Q: The target is a CDI immunity protein domain-containing protein from Bacillales, possibly just one domain of it, and the binder is a nanobody.

Target: MSEEVFIIEEFSEKVELMRLYYKIIGDGKFMEAIENFKNKQGFGIDPVCCIFANEYQPGEEGYFGETGVNFSIQPPMAEVEENAIVDENVFFQYLTEAGEDYLTRRPQDRTRVEVSLKELKEILNLS

Starting design: DVQLVESGGGLVQPGGSLRLSCAASESISGIRYMAWYRQGPGEQRELVAVIFTKGGTNYADSVKGRFTISRDNAKNMVYLLMSNLRPEDTAVYYCNRIDPGPWGQGTQVTVSS

Here is the predicted structure of the unmutated complex.
Amino acid sequence: MSEEVFIIEEFSEKVELMRLYYKIIGDGKFMEAIENFKNKQGFGIDPVCCIFANEYQPGEEGYFGETGVNFSIQPPMAEVEENAIVDENVFFQYLTEAGEDYLTRRPQDRTRVEVSLKELKEILNLS
Amino acid sequence: DVQLVESGGGLVQPGGSLRLSCAASESISGIRYMAWYRQGPGEQRELVAVIFTKGGTNYADSVKGRFTISRDNAKNMVYLLMSNLRPEDTAVYYCNRIDPGPWGQGTQVTVSS
């Protein structure tokens, strides 16, 4: 069974993949990723990707439900494609964590990051 | 918390090679992603290389083709083989998980003529 995909079920492993995603895209792409997220569009660079549920229709390959966000990592980094599916609250929590980490290195961007995250929170209807 | 001890750094001429080692105090076989980071003078710590449990790897663009990360789960070791070293590779090198625990002391690599 080659070319299979794996759905990560343990929350701690999902967190690890989300954190890996932000480390691989790096500081140079972080703000670009947020701008895509504000449009409910995914962002990825080989071998990682982040995709919103609204980017698929039921029945399409890759469809993972009506809501949520899928963080994935592709071969050959992983043995098979691995997927961490989280709800938008969890997505936003760890994006915020990544933003604070980014700001330790790029404090001059604080206002831009905070504004973008506030706008995204409104777009996602998060409390 | 897994304690991680880095070693193998030193002074090397440009074009030279070094092999860094990272000894873990506990089993790393259950740690999905292990990584090497580096911090140059006046710079923030940056990701250099990542290795998955089953040997898949990813590298920062600045080191692709020159550095090789590997792991030996049985010995609880992670390695970084550095070749064709350049002055800009001068840094303190650290190993850790992608979701990092406490940082070790690191190992200094200095590349100079």

How does this design sit?

A: The structures and outcomes here are computed by a structural model and remain unverified by experiment. Numbering runs sequentially along each chain, without an antibody scheme.

In CDR1, the binder's R32 forms salt bridges with target E13 and E82, while Y33 lies between a target helix and M77. In CDR2, its V50, F52 and N58 gather around that methionine, which sits in a loop. Framework L47 and CDR3's I98 rest on the helix, and D99 pairs with target R19.

Q: What does Y to W at position 33 do? The tyrosine touches target E16, L20, I73 and M77.

A: The predicted effect is positive, and this variant becomes the working design. Tryptophan stays against E16, L20 and I73 and hydrogen-bonds to the M77 backbone, although the binder's R32 loses its bridge to target E13. The larger ring probably fills this mostly hydrophobic site better.

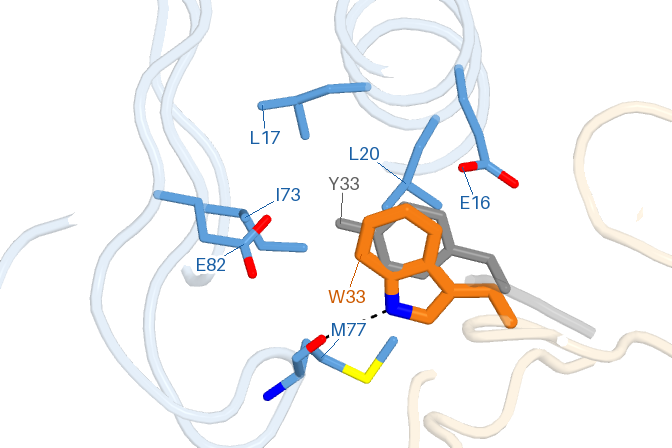
Y to W at position 33 near target E16, L20, I73 and M77, with the old side chain gray, the new one orange and target residues blue. Only one of the repeated predictions is pictured each time, with dashes for its possible hydrogen bonds; the discussion ignores those that don't recur across predictions.

Q: And R to P at position 32, where the arginine pairs with target E82?

A: It is predicted to be strongly deleterious, and no reliable binding arrangement emerges. Proline removes the positive charge and restricts the backbone, and either could matter.

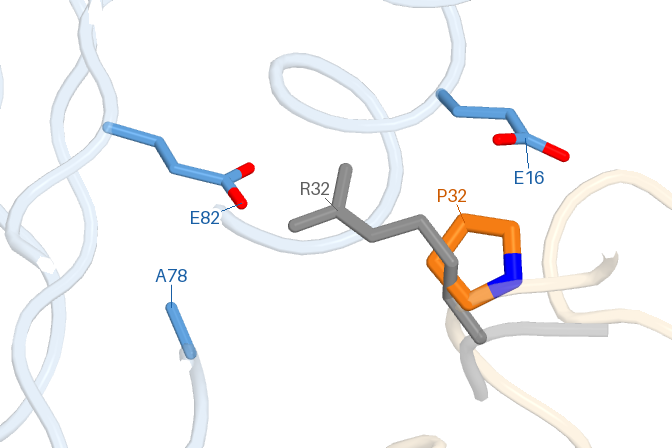
R to P at position 32, with target E16, A78 and E82.

Q: The binder's I98 lies against target E16, L20 and K23. What about I to E at position 98?

A: The predicted effect is strongly negative, leaving the binder's placement uncertain. A carboxylate is probably unwelcome against hydrophobic L20 and acidic E16, even with K23 nearby.

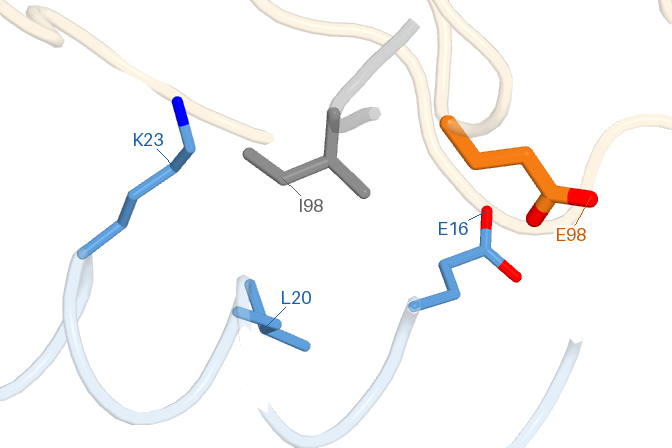
I to E at position 98, overlaid on the working design's pose, with target E16, L20 and K23.

Q: How does R to Y at position 32 fare, at the site of the bridge to target E82?

A: This is also predicted to be highly deleterious, with no dependable complex. Tyrosine lacks proline's backbone constraint, so the loss of arginine's charge is the likelier shared cause.

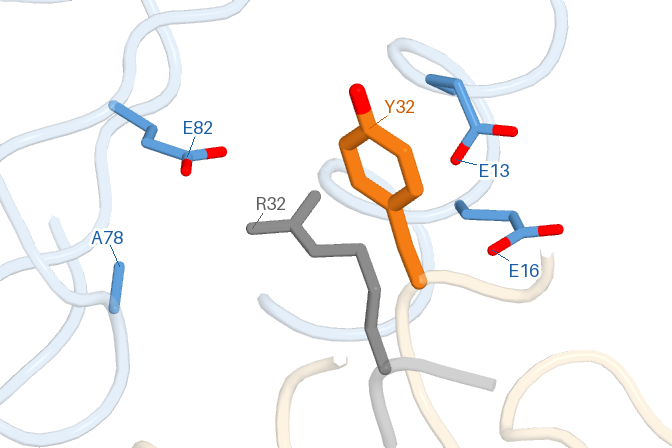
R to Y at position 32, with target E13, E16, A78 and E82.

Q: What about I to F at position 98, where isoleucine meets target E16, L20 and K23?

A: The mutation is predicted to be neutral, so isoleucine stays. Phenylalanine keeps L20 and K23 and trades E16 for R19. The site seems to need hydrophobic character more than one exact shape.

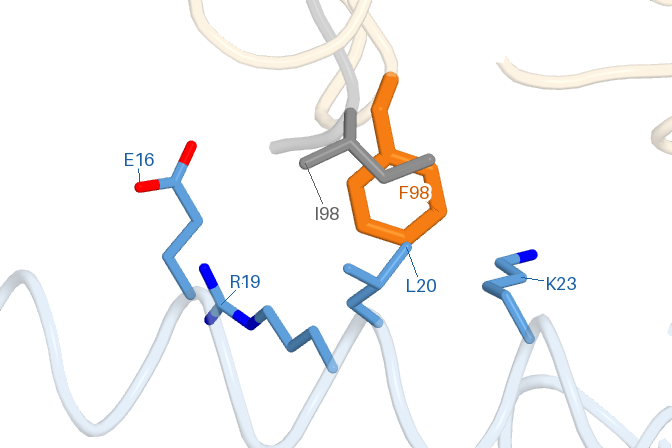
I to F at position 98, with target E16, R19, L20 and K23.

Q: The binder's G56 only grazes target P76 and M77. What follows from G to L at position 56?

A: A large negative effect is predicted, and the binder has no clear placement. Leucine may crowd the target loop or strain a CDR2 turn that suits glycine.

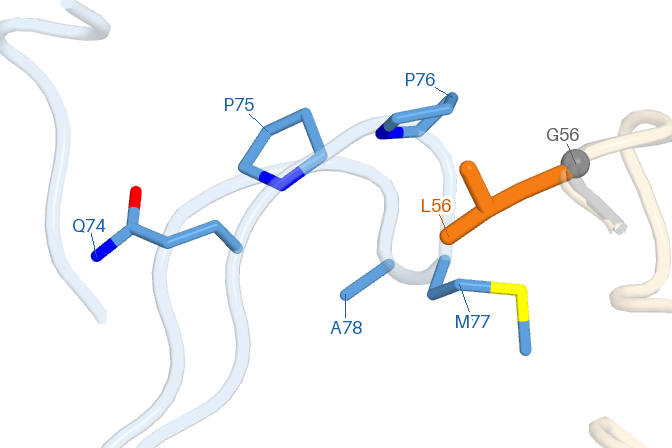
G to L at position 56, overlaid on the working design's pose, with target P76, M77 and A78.

Q: And N to Y at position 58? The asparagine touches target I24 and M77.

A: This is predicted to be strongly beneficial, and it joins W33 in the working design. Tyrosine keeps both neighbors, reaches P47 and hydrogen-bonds to the I24 backbone. The binder's I98 also picks up target R19. A broad ring likely covers this nonpolar patch better than a small amide.

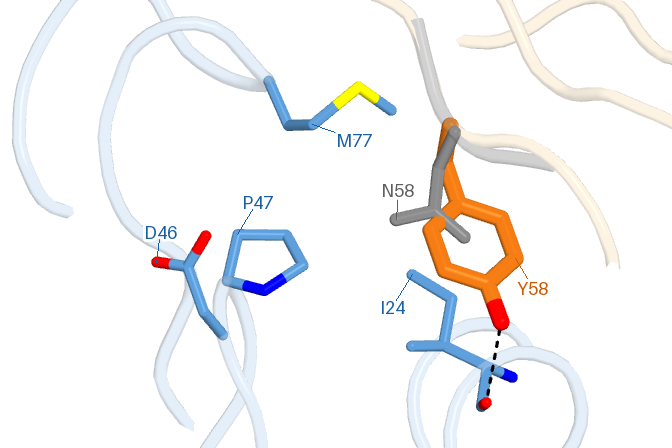
N to Y at position 58, with target I24, P47 and M77.

Q: The binder's F52 rests on target M77, A78 and E79. What does F to V at position 52 do?

A: Its predicted effect is strongly negative. Valine reaches only M77, and the binder's W33 and Y58 lose their hydrogen bonds to the target backbone, though its R32 regains target E13. Valine is probably too short to span the loop.

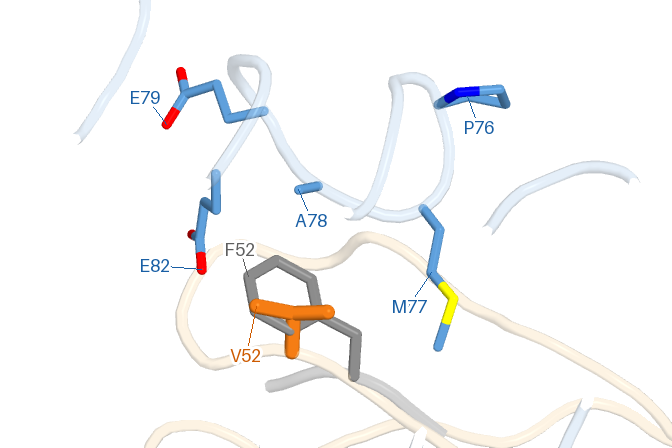
F to V at position 52, with target M77, A78 and E79.

Q: And F to H at position 52, against that same stretch of target loop?

A: Histidine is predicted to be beneficial and is carried forward. It touches target A78 and hydrogen-bonds to E82, while the binder's R32 regains target E13 and its W33 leans on M77. The same backbone hydrogen bonds vanish as with valine, so they appear dispensable. A ring with a polar edge seems to suit this acidic corner.

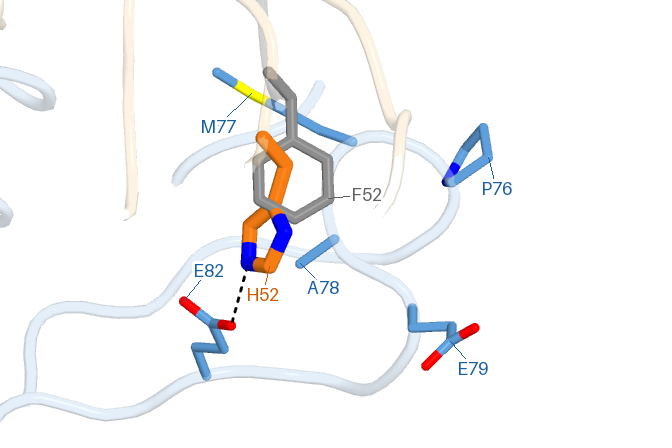
F to H at position 52, with target M77, A78, E79 and E82.

Q: What about D to F at position 99? The aspartate forms a salt bridge with target R19.

A: The predicted effect is sharply negative. Phenylalanine lies against R19, and other contacts appear, including a bridge from the binder's R97 to target E16. The contacts leave the size of the loss unexplained, though a bulky hydrophobic ring may fit this charged spot poorly.

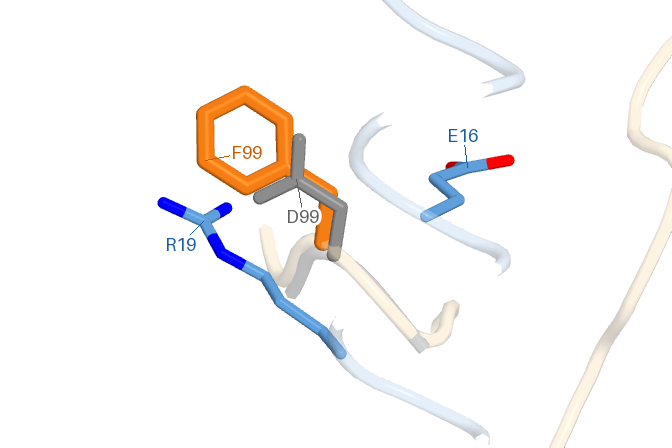
D to F at position 99, with target E16 and R19.

Q: With Y58 and H52 now in the binder, how does G to L at position 56 fare? The glycine still only brushes target P76 and M77.

A: It is predicted to be deleterious, though less severely than before. Leucine touches target M77, A78 and E79, but the binder's H52 loses A78 and its D99 comes close to the like-charged target E16. The added bulk may shift its neighbors unfavorably.

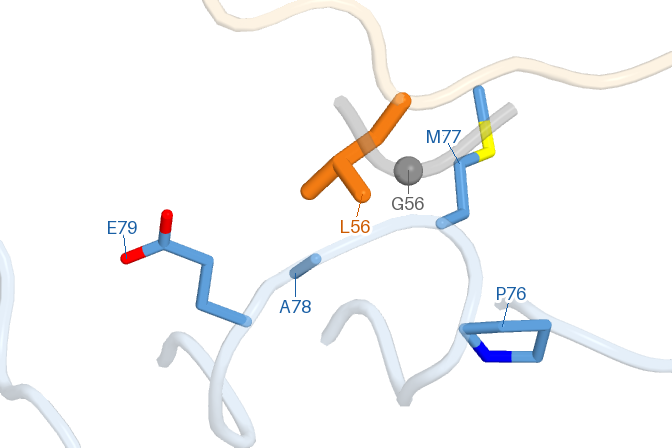
G to L at position 56, with target P76, M77, A78 and E79.

Q: The binder's Y58 covers target I24, P47 and M77. What about Y to M at position 58?

A: The prediction is strongly negative. Methionine keeps I24 and M77 but misses P47, and new contacts elsewhere, such as binder K54 with target E79, do not compensate. A flexible chain probably covers the patch less well than a flat ring.

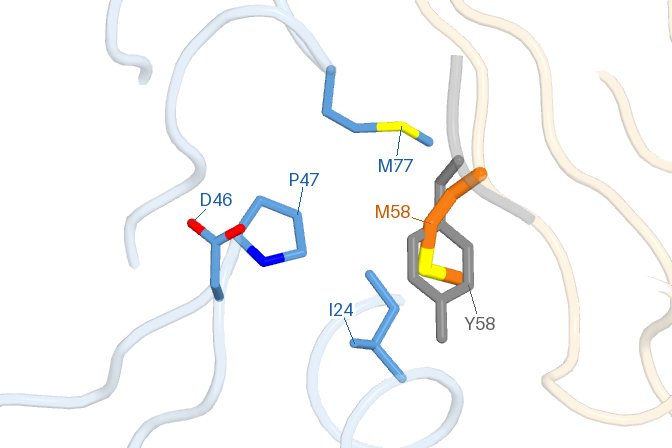
Y to M at position 58, with target I24, P47 and M77.

Q: The binder's R32 now bridges both target E13 and E82. What does R to P at position 32 do here?

A: Again it is predicted to be highly deleterious. Proline touches E13 but forms no salt bridge, and both R97 and D99 of the binder end up by target E16, one attracted and the other repelled. The acidic pair apparently needs its positive partner.

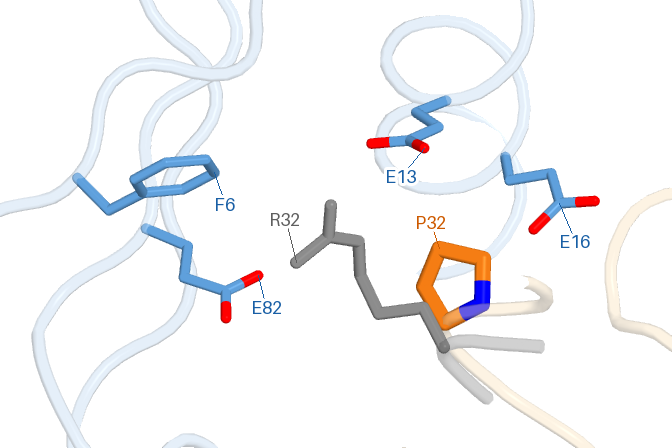
R to P at position 32, with target E13, E16 and E82.

Q: And D to S at position 99, where the aspartate pairs with target R19?

A: The predicted effect is positive, and serine enters the working design. It hardly reaches R19, but the binder's R32 settles against target I8 and E13. Its W33 gains target L17 while losing M77, and its I98 loses K23. A small, uncharged residue may avoid repulsion from target E16 without phenylalanine's bulk.

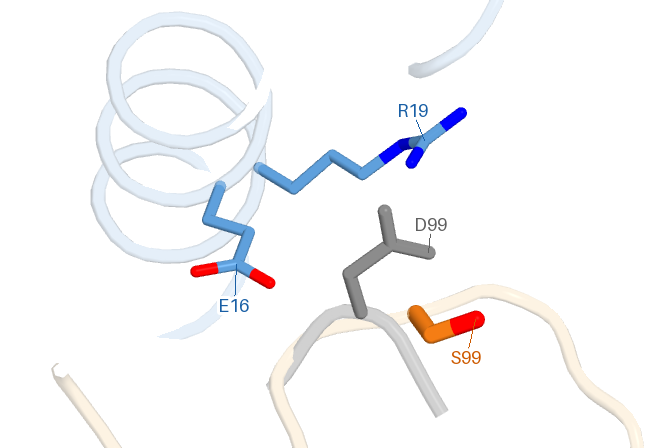
D to S at position 99, with target E16 and R19.

Q: The binder's H52 touches target A78 and hydrogen-bonds to E82. What about H to R at position 52?

A: This variant's predicted effect is negative. Arginine forms salt bridges with target E13 and E82 and a hydrogen bond to the M77 backbone. However, the binder's R32 loses target E82 and I8 and turns to E16, which its W33 leaves. The arginines probably compete for the same acidic site.

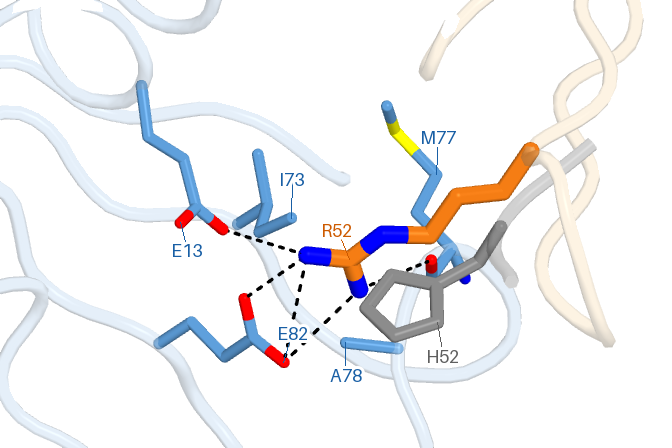
H to R at position 52, with target E13, M77, A78 and E82.

Q: With S99 in the binder, how does Y to M at position 58 fare? The tyrosine still meets target I24, P47 and M77.

A: It is predicted to be deleterious, by less than before. This time methionine keeps I24 and P47 but misses M77, and the binder's W33 loses target I73. In both settings, methionine seems unable to cover the whole patch.

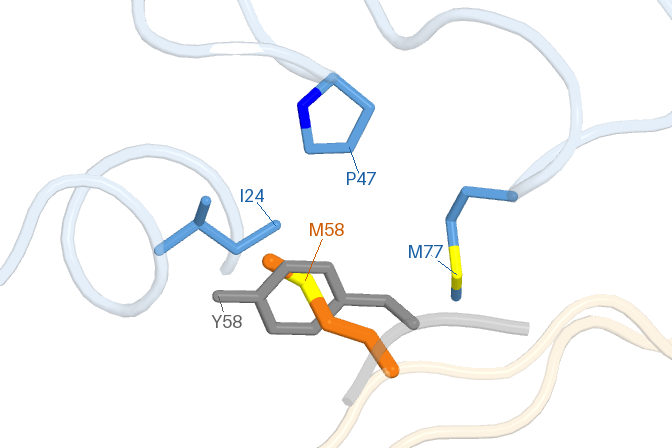
Y to M at position 58, with target I24, P47 and M77.

Q: What about W to Y at position 33? The tryptophan lies against target E16, L17, L20 and I73.

A: Restoring tyrosine has a negative predicted effect. It keeps L20 and I73, touches M77 and hydrogen-bonds to E82, but gives up E16 and L17. The binder's R32 also loses its packing against target I8 and E13. Filling the site appears to matter more than the added hydrogen bond.

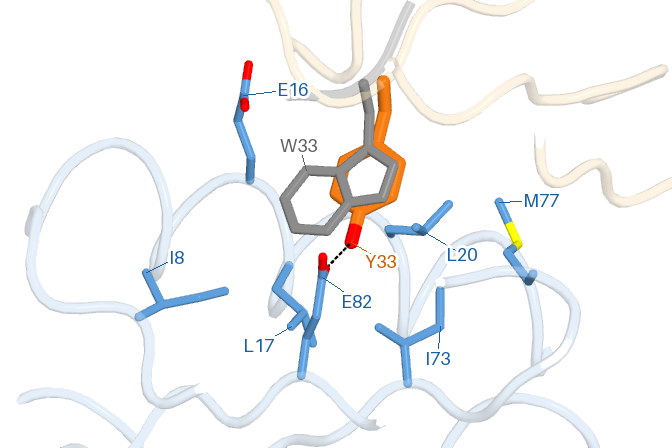
W to Y at position 33, with target E16, L17, L20, I73, M77 and E82.

Q: Which design comes out best overall?

A: The one carrying W33, H52, Y58 and S99. It is predicted to be far better than the start, with a confidently modelled interface.

Final design: DVQLVESGGGLVQPGGSLRLSCAASESISGIRWMAWYRQGPGEQRELVAVIHTKGGTYYADSVKGRFTISRDNAKNMVYLLMSNLRPEDTAVYYCNRISPGPWGQGTQVTVSS

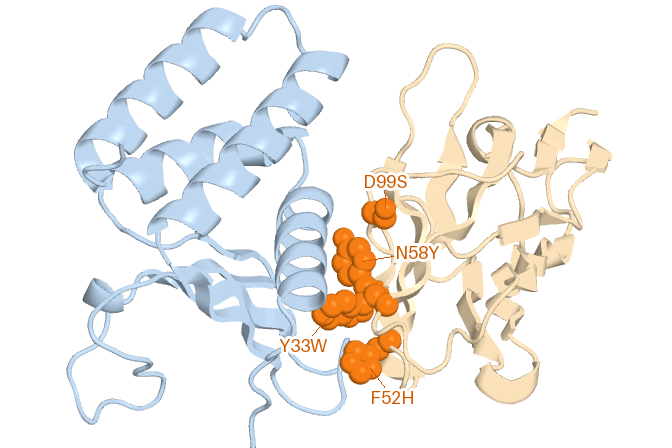
The whole final complex, with the target pale blue, the binder pale orange and the side chains that differ from the start as orange spheres.

Q: What does this target want from a binder?

A: The predictions favor large aromatic rings on its hydrophobic surfaces: tryptophan at binder position 33, against target L17, L20 and I73, and tyrosine at 58, across target I24, P47 and M77. Binder position 98 needs a hydrophobic side chain against target L20, with isoleucine and phenylalanine about equal.

For the target's acidic E13 and E82, they favor arginine at binder position 32, supported by histidine at 52. Position 56 does better as glycine, and 99 as small, uncharged serine.

They argue against replacing the binder's R32, putting a short side chain or a competing arginine at 52, an acid at 98, methionine at 58, or bulk at 56 or 99. An extra salt bridge or hydrogen bond is no guarantee of a predicted gain, especially when it displaces a neighbor.